# Side-chain replacements in a minibinder for a halobacterial demethylmenaquinone methyltransferase

The target was demethylmenaquinone methyltransferase from Halobacteria: MVIDNFDRPSDDQLSALEQVDPNELGHHRHFGHSSPELRFMRTASSANIVGSALTVRIPPVDGTMVHKATELAEPGDVIVIQMDGHETNAPWGEVTTHAAVASGAQGVVIDGAVTDTAAIRDIDFPVFARARSNRTVYRLRQSLGGDINVPVQVGGAVVQPGDVAIGNEDGVVFVPQDEIDHVIEHYTGGDGAESEIIDRLYEGESLADISGANDRIAERDLS

The starting design was a 65-residue helical minibinder: MTIKQAYKRALFVVFSEDPKSGESQRRLRELRAELERVMAEKGASAREARTYRNIIAGNVRPRLQ

The predicted pose of the binder on its target:
Amino acid sequence: MVIDNFDRPSDDQLSALEQVDPNELGHHRHFGHSSPELRFMRTASSANIVGSALTVRIPPVDGTMVHKATELAEPGDVIVIQMDGHETNAPWGEVTTHAAVASGAQGVVIDGAVTDTAAIRDIDFPVFARARSNRTVYRLRQSLGGDINVPVQVGGAVVQPGDVAIGNEDGVVFVPQDEIDHVIEHYTGGDGAESEIIDRLYEGESLADISGANDRIAERDLS
Amino acid sequence: MTIKQAYKRALFVVFSEDPKSGESQRRLRELRAELERVMAEKGASAREARTYRNIIAGNVRPRLQ
């Protein structure tokens, strides 16, 4: 099934989410966290992405719908690929990266493998994946199925088309469309608290004192 | 000419021509200016325009060394 008509977040919403640190979301809410196995593959000078998810579900060995997704991607989209089953065949490499860049996509998240990572680094295209692999999906005589812009599961997260992928060096977080405004209200524009703590550390204070760890240790050791 | 067609013309210079060539650099400047005109004419959104600009710029800097 190929769906090409779904709601994307507004430009204002996407721009505001650029100020959100995905690591802060990881501390306070369970927004579609990626698993540790979905890692930035060092295919770009920056891992930072914020974009509307264009979701793809493929059978383990047939990349047909990935190629269609690179055609359907719109500027700023992040392509999000679920591979059915446990498979290390890479549905993504140099040619698909050029196709995605030509459509204006800004990155890809693959619950699976990626190949051609040196070539993709030369293109400067962020890839988040489980692994690097030199095995690719097969070219079959006919498509085995797959879907575009349906709900998918990647890294243990359920991602709907139009959800927002927010990525950095540590991974990718997905913000559901109906939670975007809440995230903007509560998780943007750092409050400076960490910067103040860092200043105090270099002024000579102990993190164990600042955090209260020394007090908690003393209370545990009550005599 | 569509916005995407103008964008792809600039990308062709970025990925397929010698980035140190003075002719390629002049052509890229012209194609980027044309992309700006097409985006204005067709009413590109601010985010769409920024996306295209950033992809082109991110690939120009490393290739010029």

The target site had a largely polar edge (D11, L14, S15 and E18, beside V50), a central stretch around P75 and G104, and a more hydrophobic patch (H98, V101, A102 and I123) next to D122. Binder helix 1 lay against the patch, while helix 3 ran from the polar edge across the centre to D122. All structures and binding changes described here were computed, not measured in a laboratory.

## The polar edge and the hydrophobic patch

The starting design served as the current lead. With K8F/R47Y, its predicted affinity for the target fell sharply. Binder K8, in helix 1, had rested against target A102. Binder R47, in helix 3, had lain along target D11 and L14, formed a salt bridge with E18 and hydrogen-bonded to the V50 backbone. The mutant could not be placed reliably, so the loss could not be traced to either new ring.

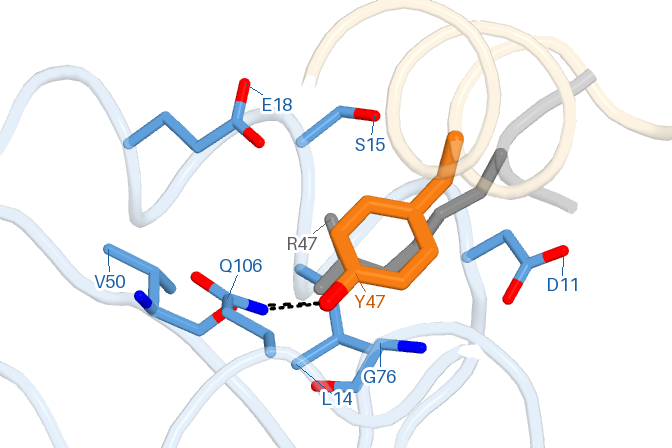
R47Y, with the old side chain in gray, the new one in orange, and target residues including D11, L14, E18 and V50 in blue. Dashes in these pictures mark polar contacts in a single prediction; the text goes by what most predictions agree on, which may be fewer bonds.

The K4G/R47K variant's modelled binding underperformed the current lead. Binder K4, in helix 1, had only grazed target A73, A102 and S103. Lysine at 47 kept the charge but lacked arginine's reach and branched hydrogen-bonding group, and glycine tends to loosen helices. No dependable complex emerged to distinguish these explanations.

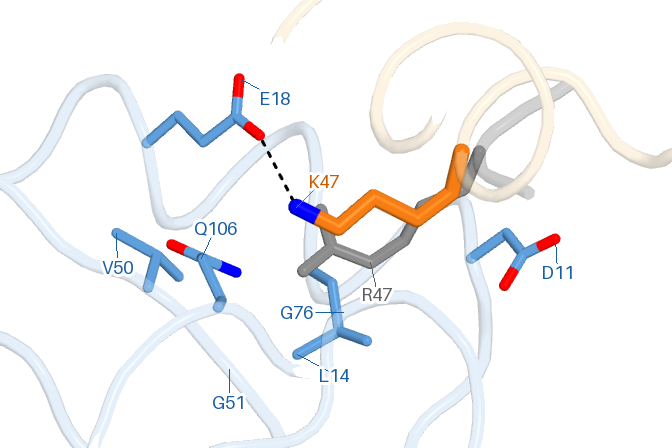
R47K beside target D11, L14, E18 and V50.

The predicted effect of F15L/Y52F on binding was strongly negative. Binder F15 had nestled against target H98 and I123, and binder Y52 against target P75. The replacements removed a ring from helix 1 and a hydroxyl from helix 3. Leucine may have covered the patch less fully, although the mutant's position was uncertain.

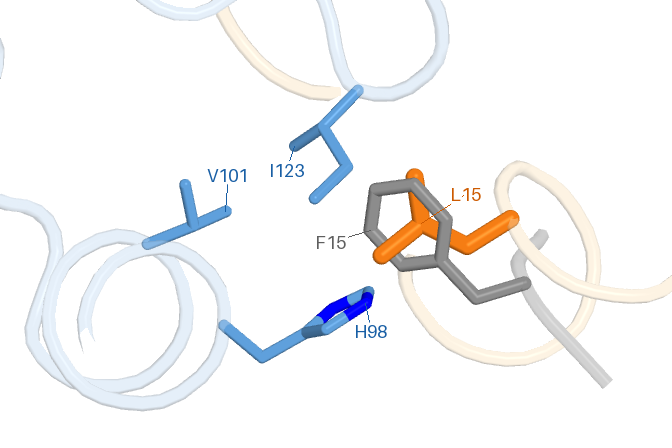
F15L beside target H98, V101 and I123.

When F15Y/R47I/T51S/Y52F was applied, contact with the target was expected to weaken. Binder Y15 kept the old ring contacts, reached target V101 and hydrogen-bonded to the I123 backbone. Binder S51 and F52 stayed on target P75, adding a bond to the G76 backbone and contact with G104, respectively.

Binder I47 still touched target D11 and L14, and its backbone, like that of binder A46, now bonded to D11. However, position 47 lost its links to target E18 and V50, and binder S45 and R50 lost their hydrogen bonds to target D11 and S15. These losses at the polar edge plausibly outweighed the gains.

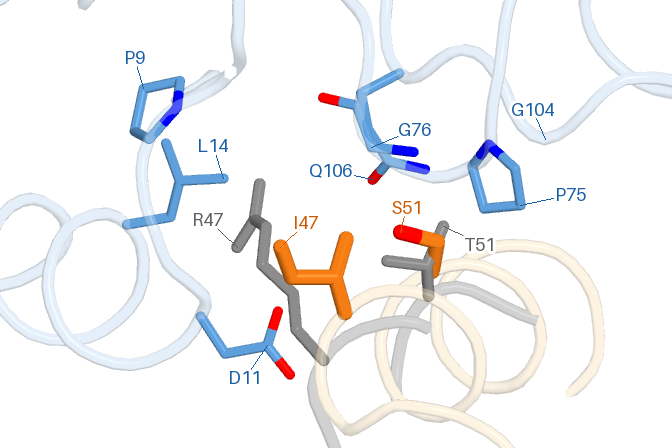
R47I and T51S beside target D11, L14, P75 and G76.

Following R47E/I55V, the complex was predicted to be far less stable and had no reliable geometry. Glutamate put a negative charge where arginine had met acidic target D11 and E18, making repulsion a reasonable inference. Valine also shortened the helix 3 side chain that had touched target G104.

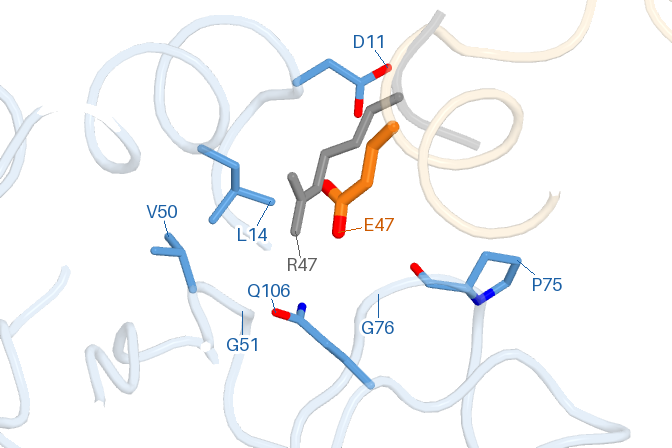
R47E beside target D11, L14 and V50.

With Y7S/N59L, computed affinity dropped steeply. Binder Y7, in helix 1, had hydrogen-bonded to the target V101 backbone and leaned on A102, a span probably beyond serine. Binder N59, in helix 3, had merely brushed target D122, I123 and D124. The new contacts could not be established.

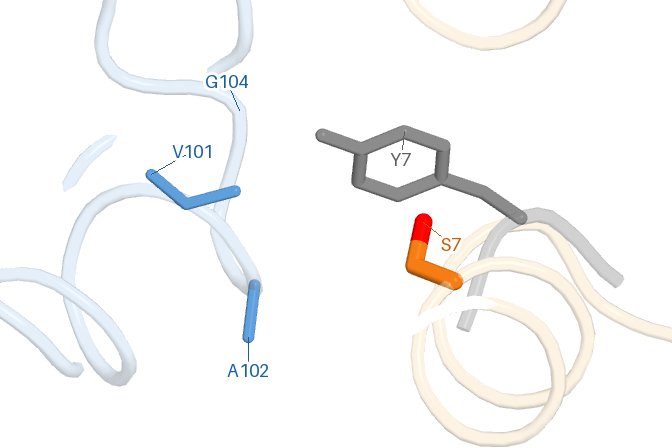
Y7S, overlaid on the earlier design's pose, beside target V101, A102 and G104.

## The central stretch and its flanks

In predicted binding, the Y7I/F15L/R47L/Y52L variant fell far short of the current lead and found no convincing placement. Aliphatic side chains replaced the rings that had met target A102, H98, I123 and P75, along with the arginine paired with target E18. Hydrophobicity alone apparently could not substitute for their shapes and polar bonds.

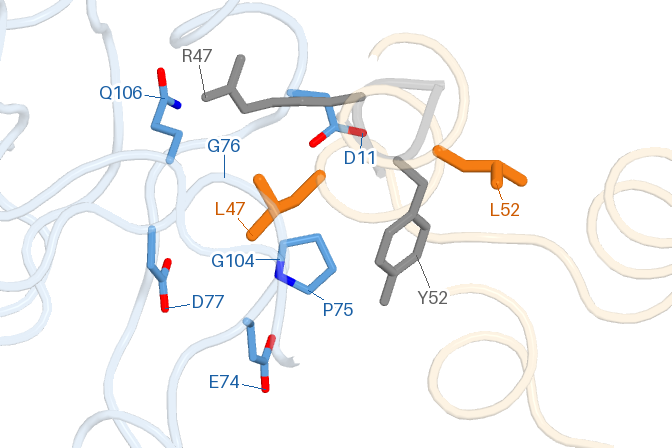
R47L and Y52L, overlaid on the earlier design's pose, near target D11, P75, G76 and G104.

F15S/T51R had a large negative effect on modelled binding. Serine removed the ring facing target H98 and I123, while arginine put a long, charged chain where compact threonine had met target P75. Either lost packing or crowding could have contributed, but the structure was too uncertain to tell.

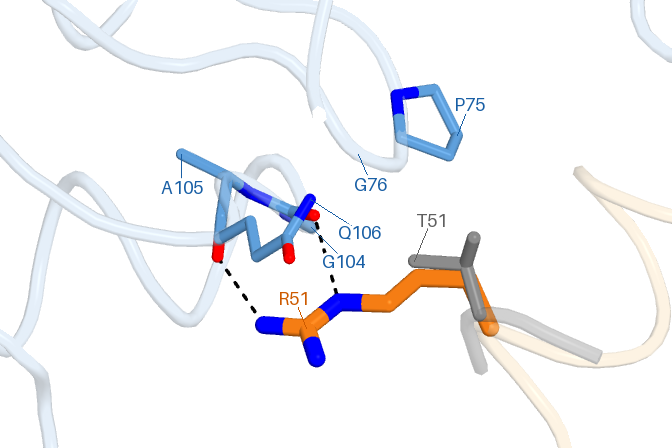
T51R beside target P75, G76, G104 and Q106.

Once E48S/Y52F/I55V/R63P was introduced, the binder's hold was expected to weaken greatly. The first three replacements trimmed helix 3 side chains that had rested on target P75 and G104. Proline removed the arginine that had bonded to the target D122 backbone and may have distorted the helix end. No trustworthy bound arrangement was found.

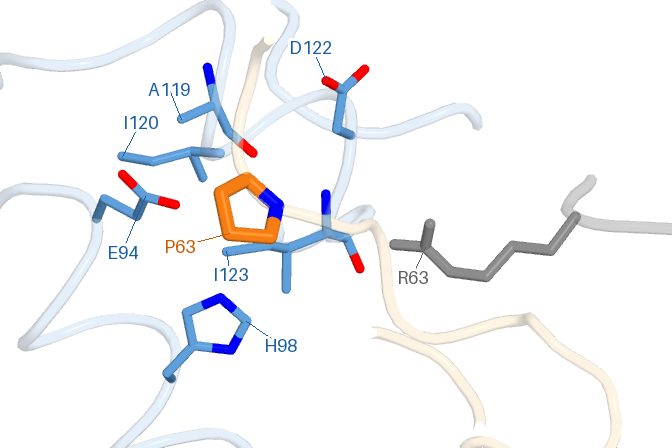
R63P, overlaid on the earlier design's pose, near target H98, D122 and I123.

Following L31A/R47Y, the complex was predicted to be more stable, and this mutant became the current lead. Binder Y47 gave up the salt bridge to target E18 but retained contact with D11 and L14 and the bond to the V50 backbone. It also settled against target G76 and hydrogen-bonded to that residue's backbone and to Q106. A rigid ring with a polar tip seemed to suit this spot.

Binder position 31, in helix 2, had no persistent target contact before or after, though an indirect contribution remained possible. The contrast with K8F/R47Y suggested that K8F had been harmful, L31A helpful, or both.

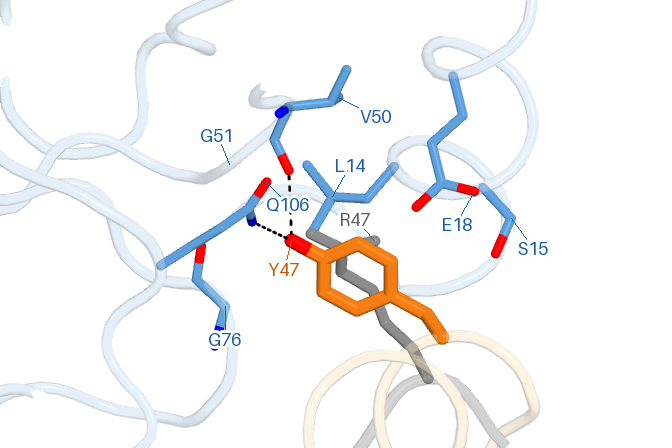
R47Y beside target L14, E18, V50, G76 and Q106.

With F15T/R50V, predicted affinity fell far below that of the current lead, which now carried L31A/R47Y. Binder R50, in helix 3, had hydrogen-bonded to target S15 and supplied the remaining salt bridge to E18. Valine's side chain could do neither, and threonine removed the ring against target H98 and I123. Without a credible complex, their shares of the loss were unclear.

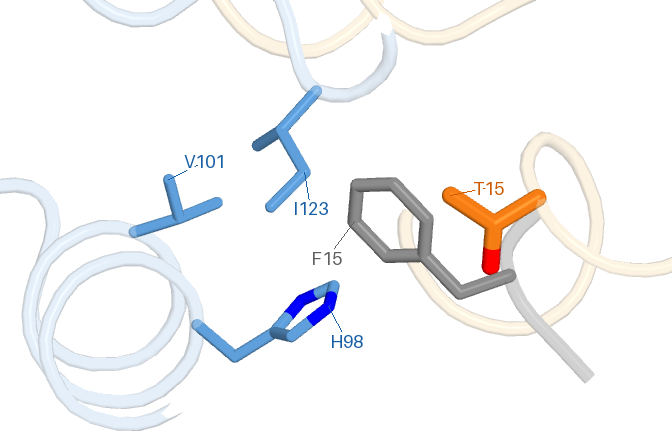
F15T beside target H98, V101 and I123.

The K8G/L11I/E48D/R50V variant trailed the current lead by a wide margin in computed binding, and its placement was unresolved. Binder K8, L11 and E48 had touched target A102, V101 and P75, respectively. Glycine, isoleucine and aspartate all favor helices less than the residues they replaced, which may have compounded the loss of binder R50's polar bonds.

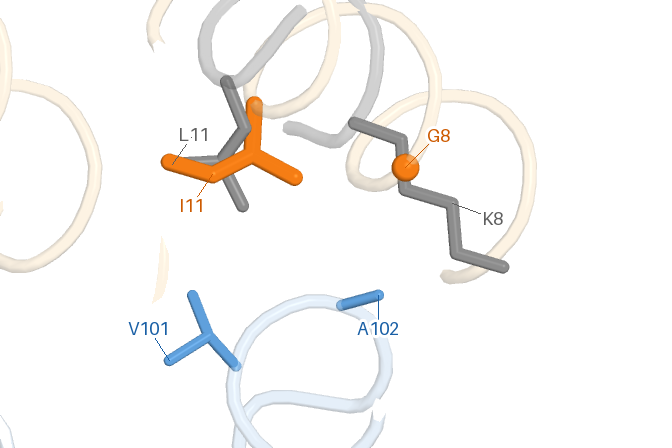
L11I and K8G beside target V101 and A102.

## The helix ends and the rim of the site

The effect of K4Q/R63Q on predicted binding was negative. In the current lead, binder K4 lay against target S103, whereas Q4 only skimmed A102 and S103. Binder R63 had bonded to the target D122 backbone, whereas Q63 made no lasting contact. The shorter, neutral side chains may have lacked the necessary reach.

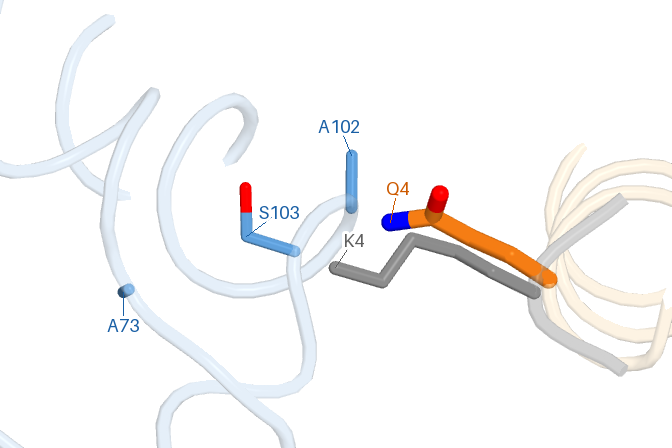
K4Q beside target A73, A102 and S103.

When K4Q/Y47E/R50K/R63N was applied, contact with the target was predicted to weaken severely, leaving no well-defined complex. Besides shortening those same peripheral side chains, this mutant exchanged the binder's Y47 ring for an acid near target D11. Lysine at binder position 50 preserved the charge, though perhaps not the geometry for engaging both target S15 and E18.

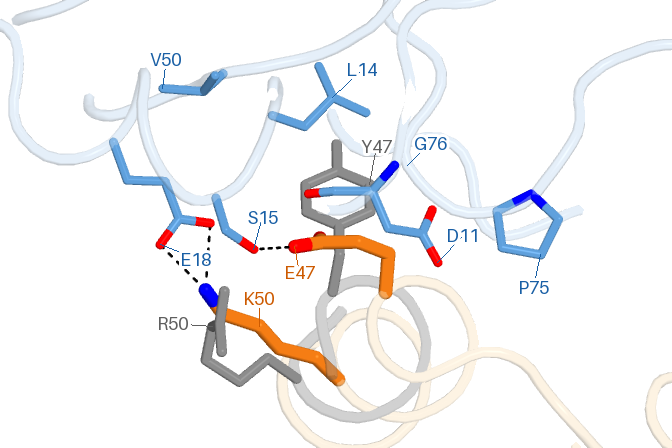
Y47E and R50K beside target D11, L14, S15 and E18.

Following Y47H/N59Y, the modelled complex was much less stable. Binder H47 touched only target D11, losing tyrosine's links to L14, V50, G76 and Q106, and binder E48 came off target P75. Binder N59, which in the current lead bonded to the target I123 backbone, gave way to a ring against target V101 and D124. Binder F15 gained contact with target V101, and binder R63 a bond to the target I123 backbone, but these additions apparently could not offset the losses.

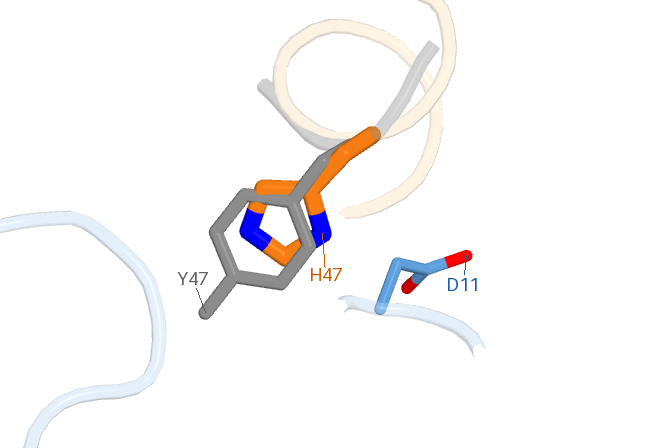
Y47H beside target D11, with the old binder overlaid on the new pose.

With F12K/F15Y/S21N/P62A, predicted affinity rose, and this mutant became the current lead. Binder Y15 met target H98 and I123 just as phenylalanine had. Binder A62 touched target D122, which proline had not steadily done, while binder R63 lost its bond there. Binder positions 12, in helix 1, and 21, in a loop, made no sustained target contact in either form. Removing proline may have steadied helix 3, but the contacts did not clearly explain the gain, and no replacement could be credited alone.

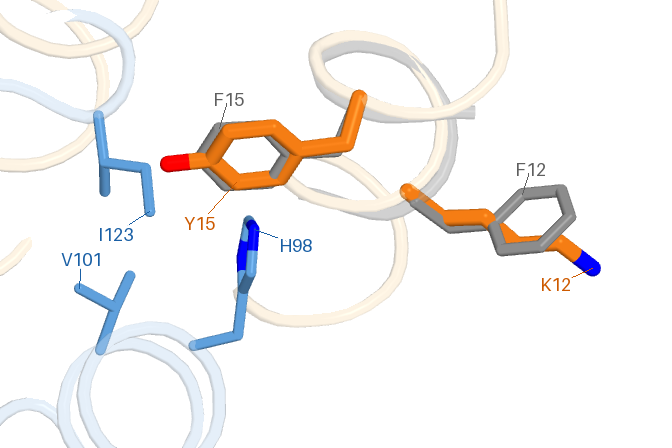
F15Y and F12K, shown with target H98, V101 and I123.

## The whole interface

The best design overall carried F12K/F15Y/S21N/L31A/R47Y/P62A and was predicted to bind far better than the start, through a confidently modelled interface.

Its sequence was: MTIKQAYKRALKVVYSEDPKNGESQRRLREARAELERVMAEKGASAYEARTYRNIIAGNVRARLQ

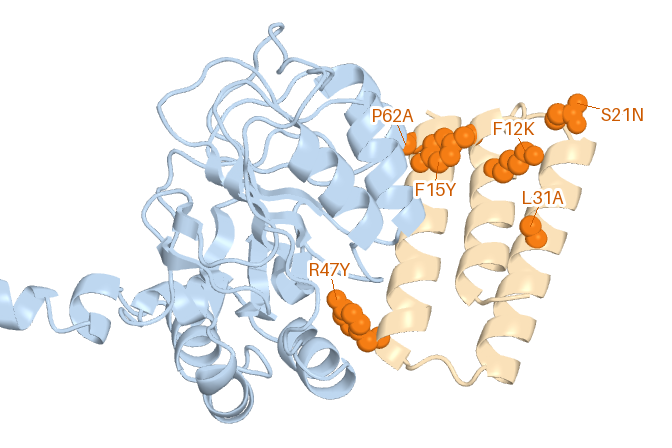
The final complex, with the target in pale blue, the binder in pale orange and side chains that differ from the start as orange spheres.

At the polar edge, the predictions favored tyrosine at binder position 47, in the company of L31A, where it combined packing with hydrogen bonds to target V50, G76 and Q106. Beside it, binder S45 supplied a small polar partner for target D11, and binder R50 a long cationic one for target S15 and E18. On the hydrophobic patch, they favored an aromatic ring at binder position 15, with Y7, K8 and L11 retained against target V101 and A102. Binder E48, T51, Y52 and I55 covered target P75 and G104, while binder N59 and A62 met target I123 and D122.

The predictions disfavored mutants with acidic, aliphatic, lysine or histidine side chains at binder position 47, no ring at 7 or 15, no arginine at 50, glycine in helix 1, or trimmed side chains over the centre. Because every mutant combined replacements, these preferences for individual positions remained inferences.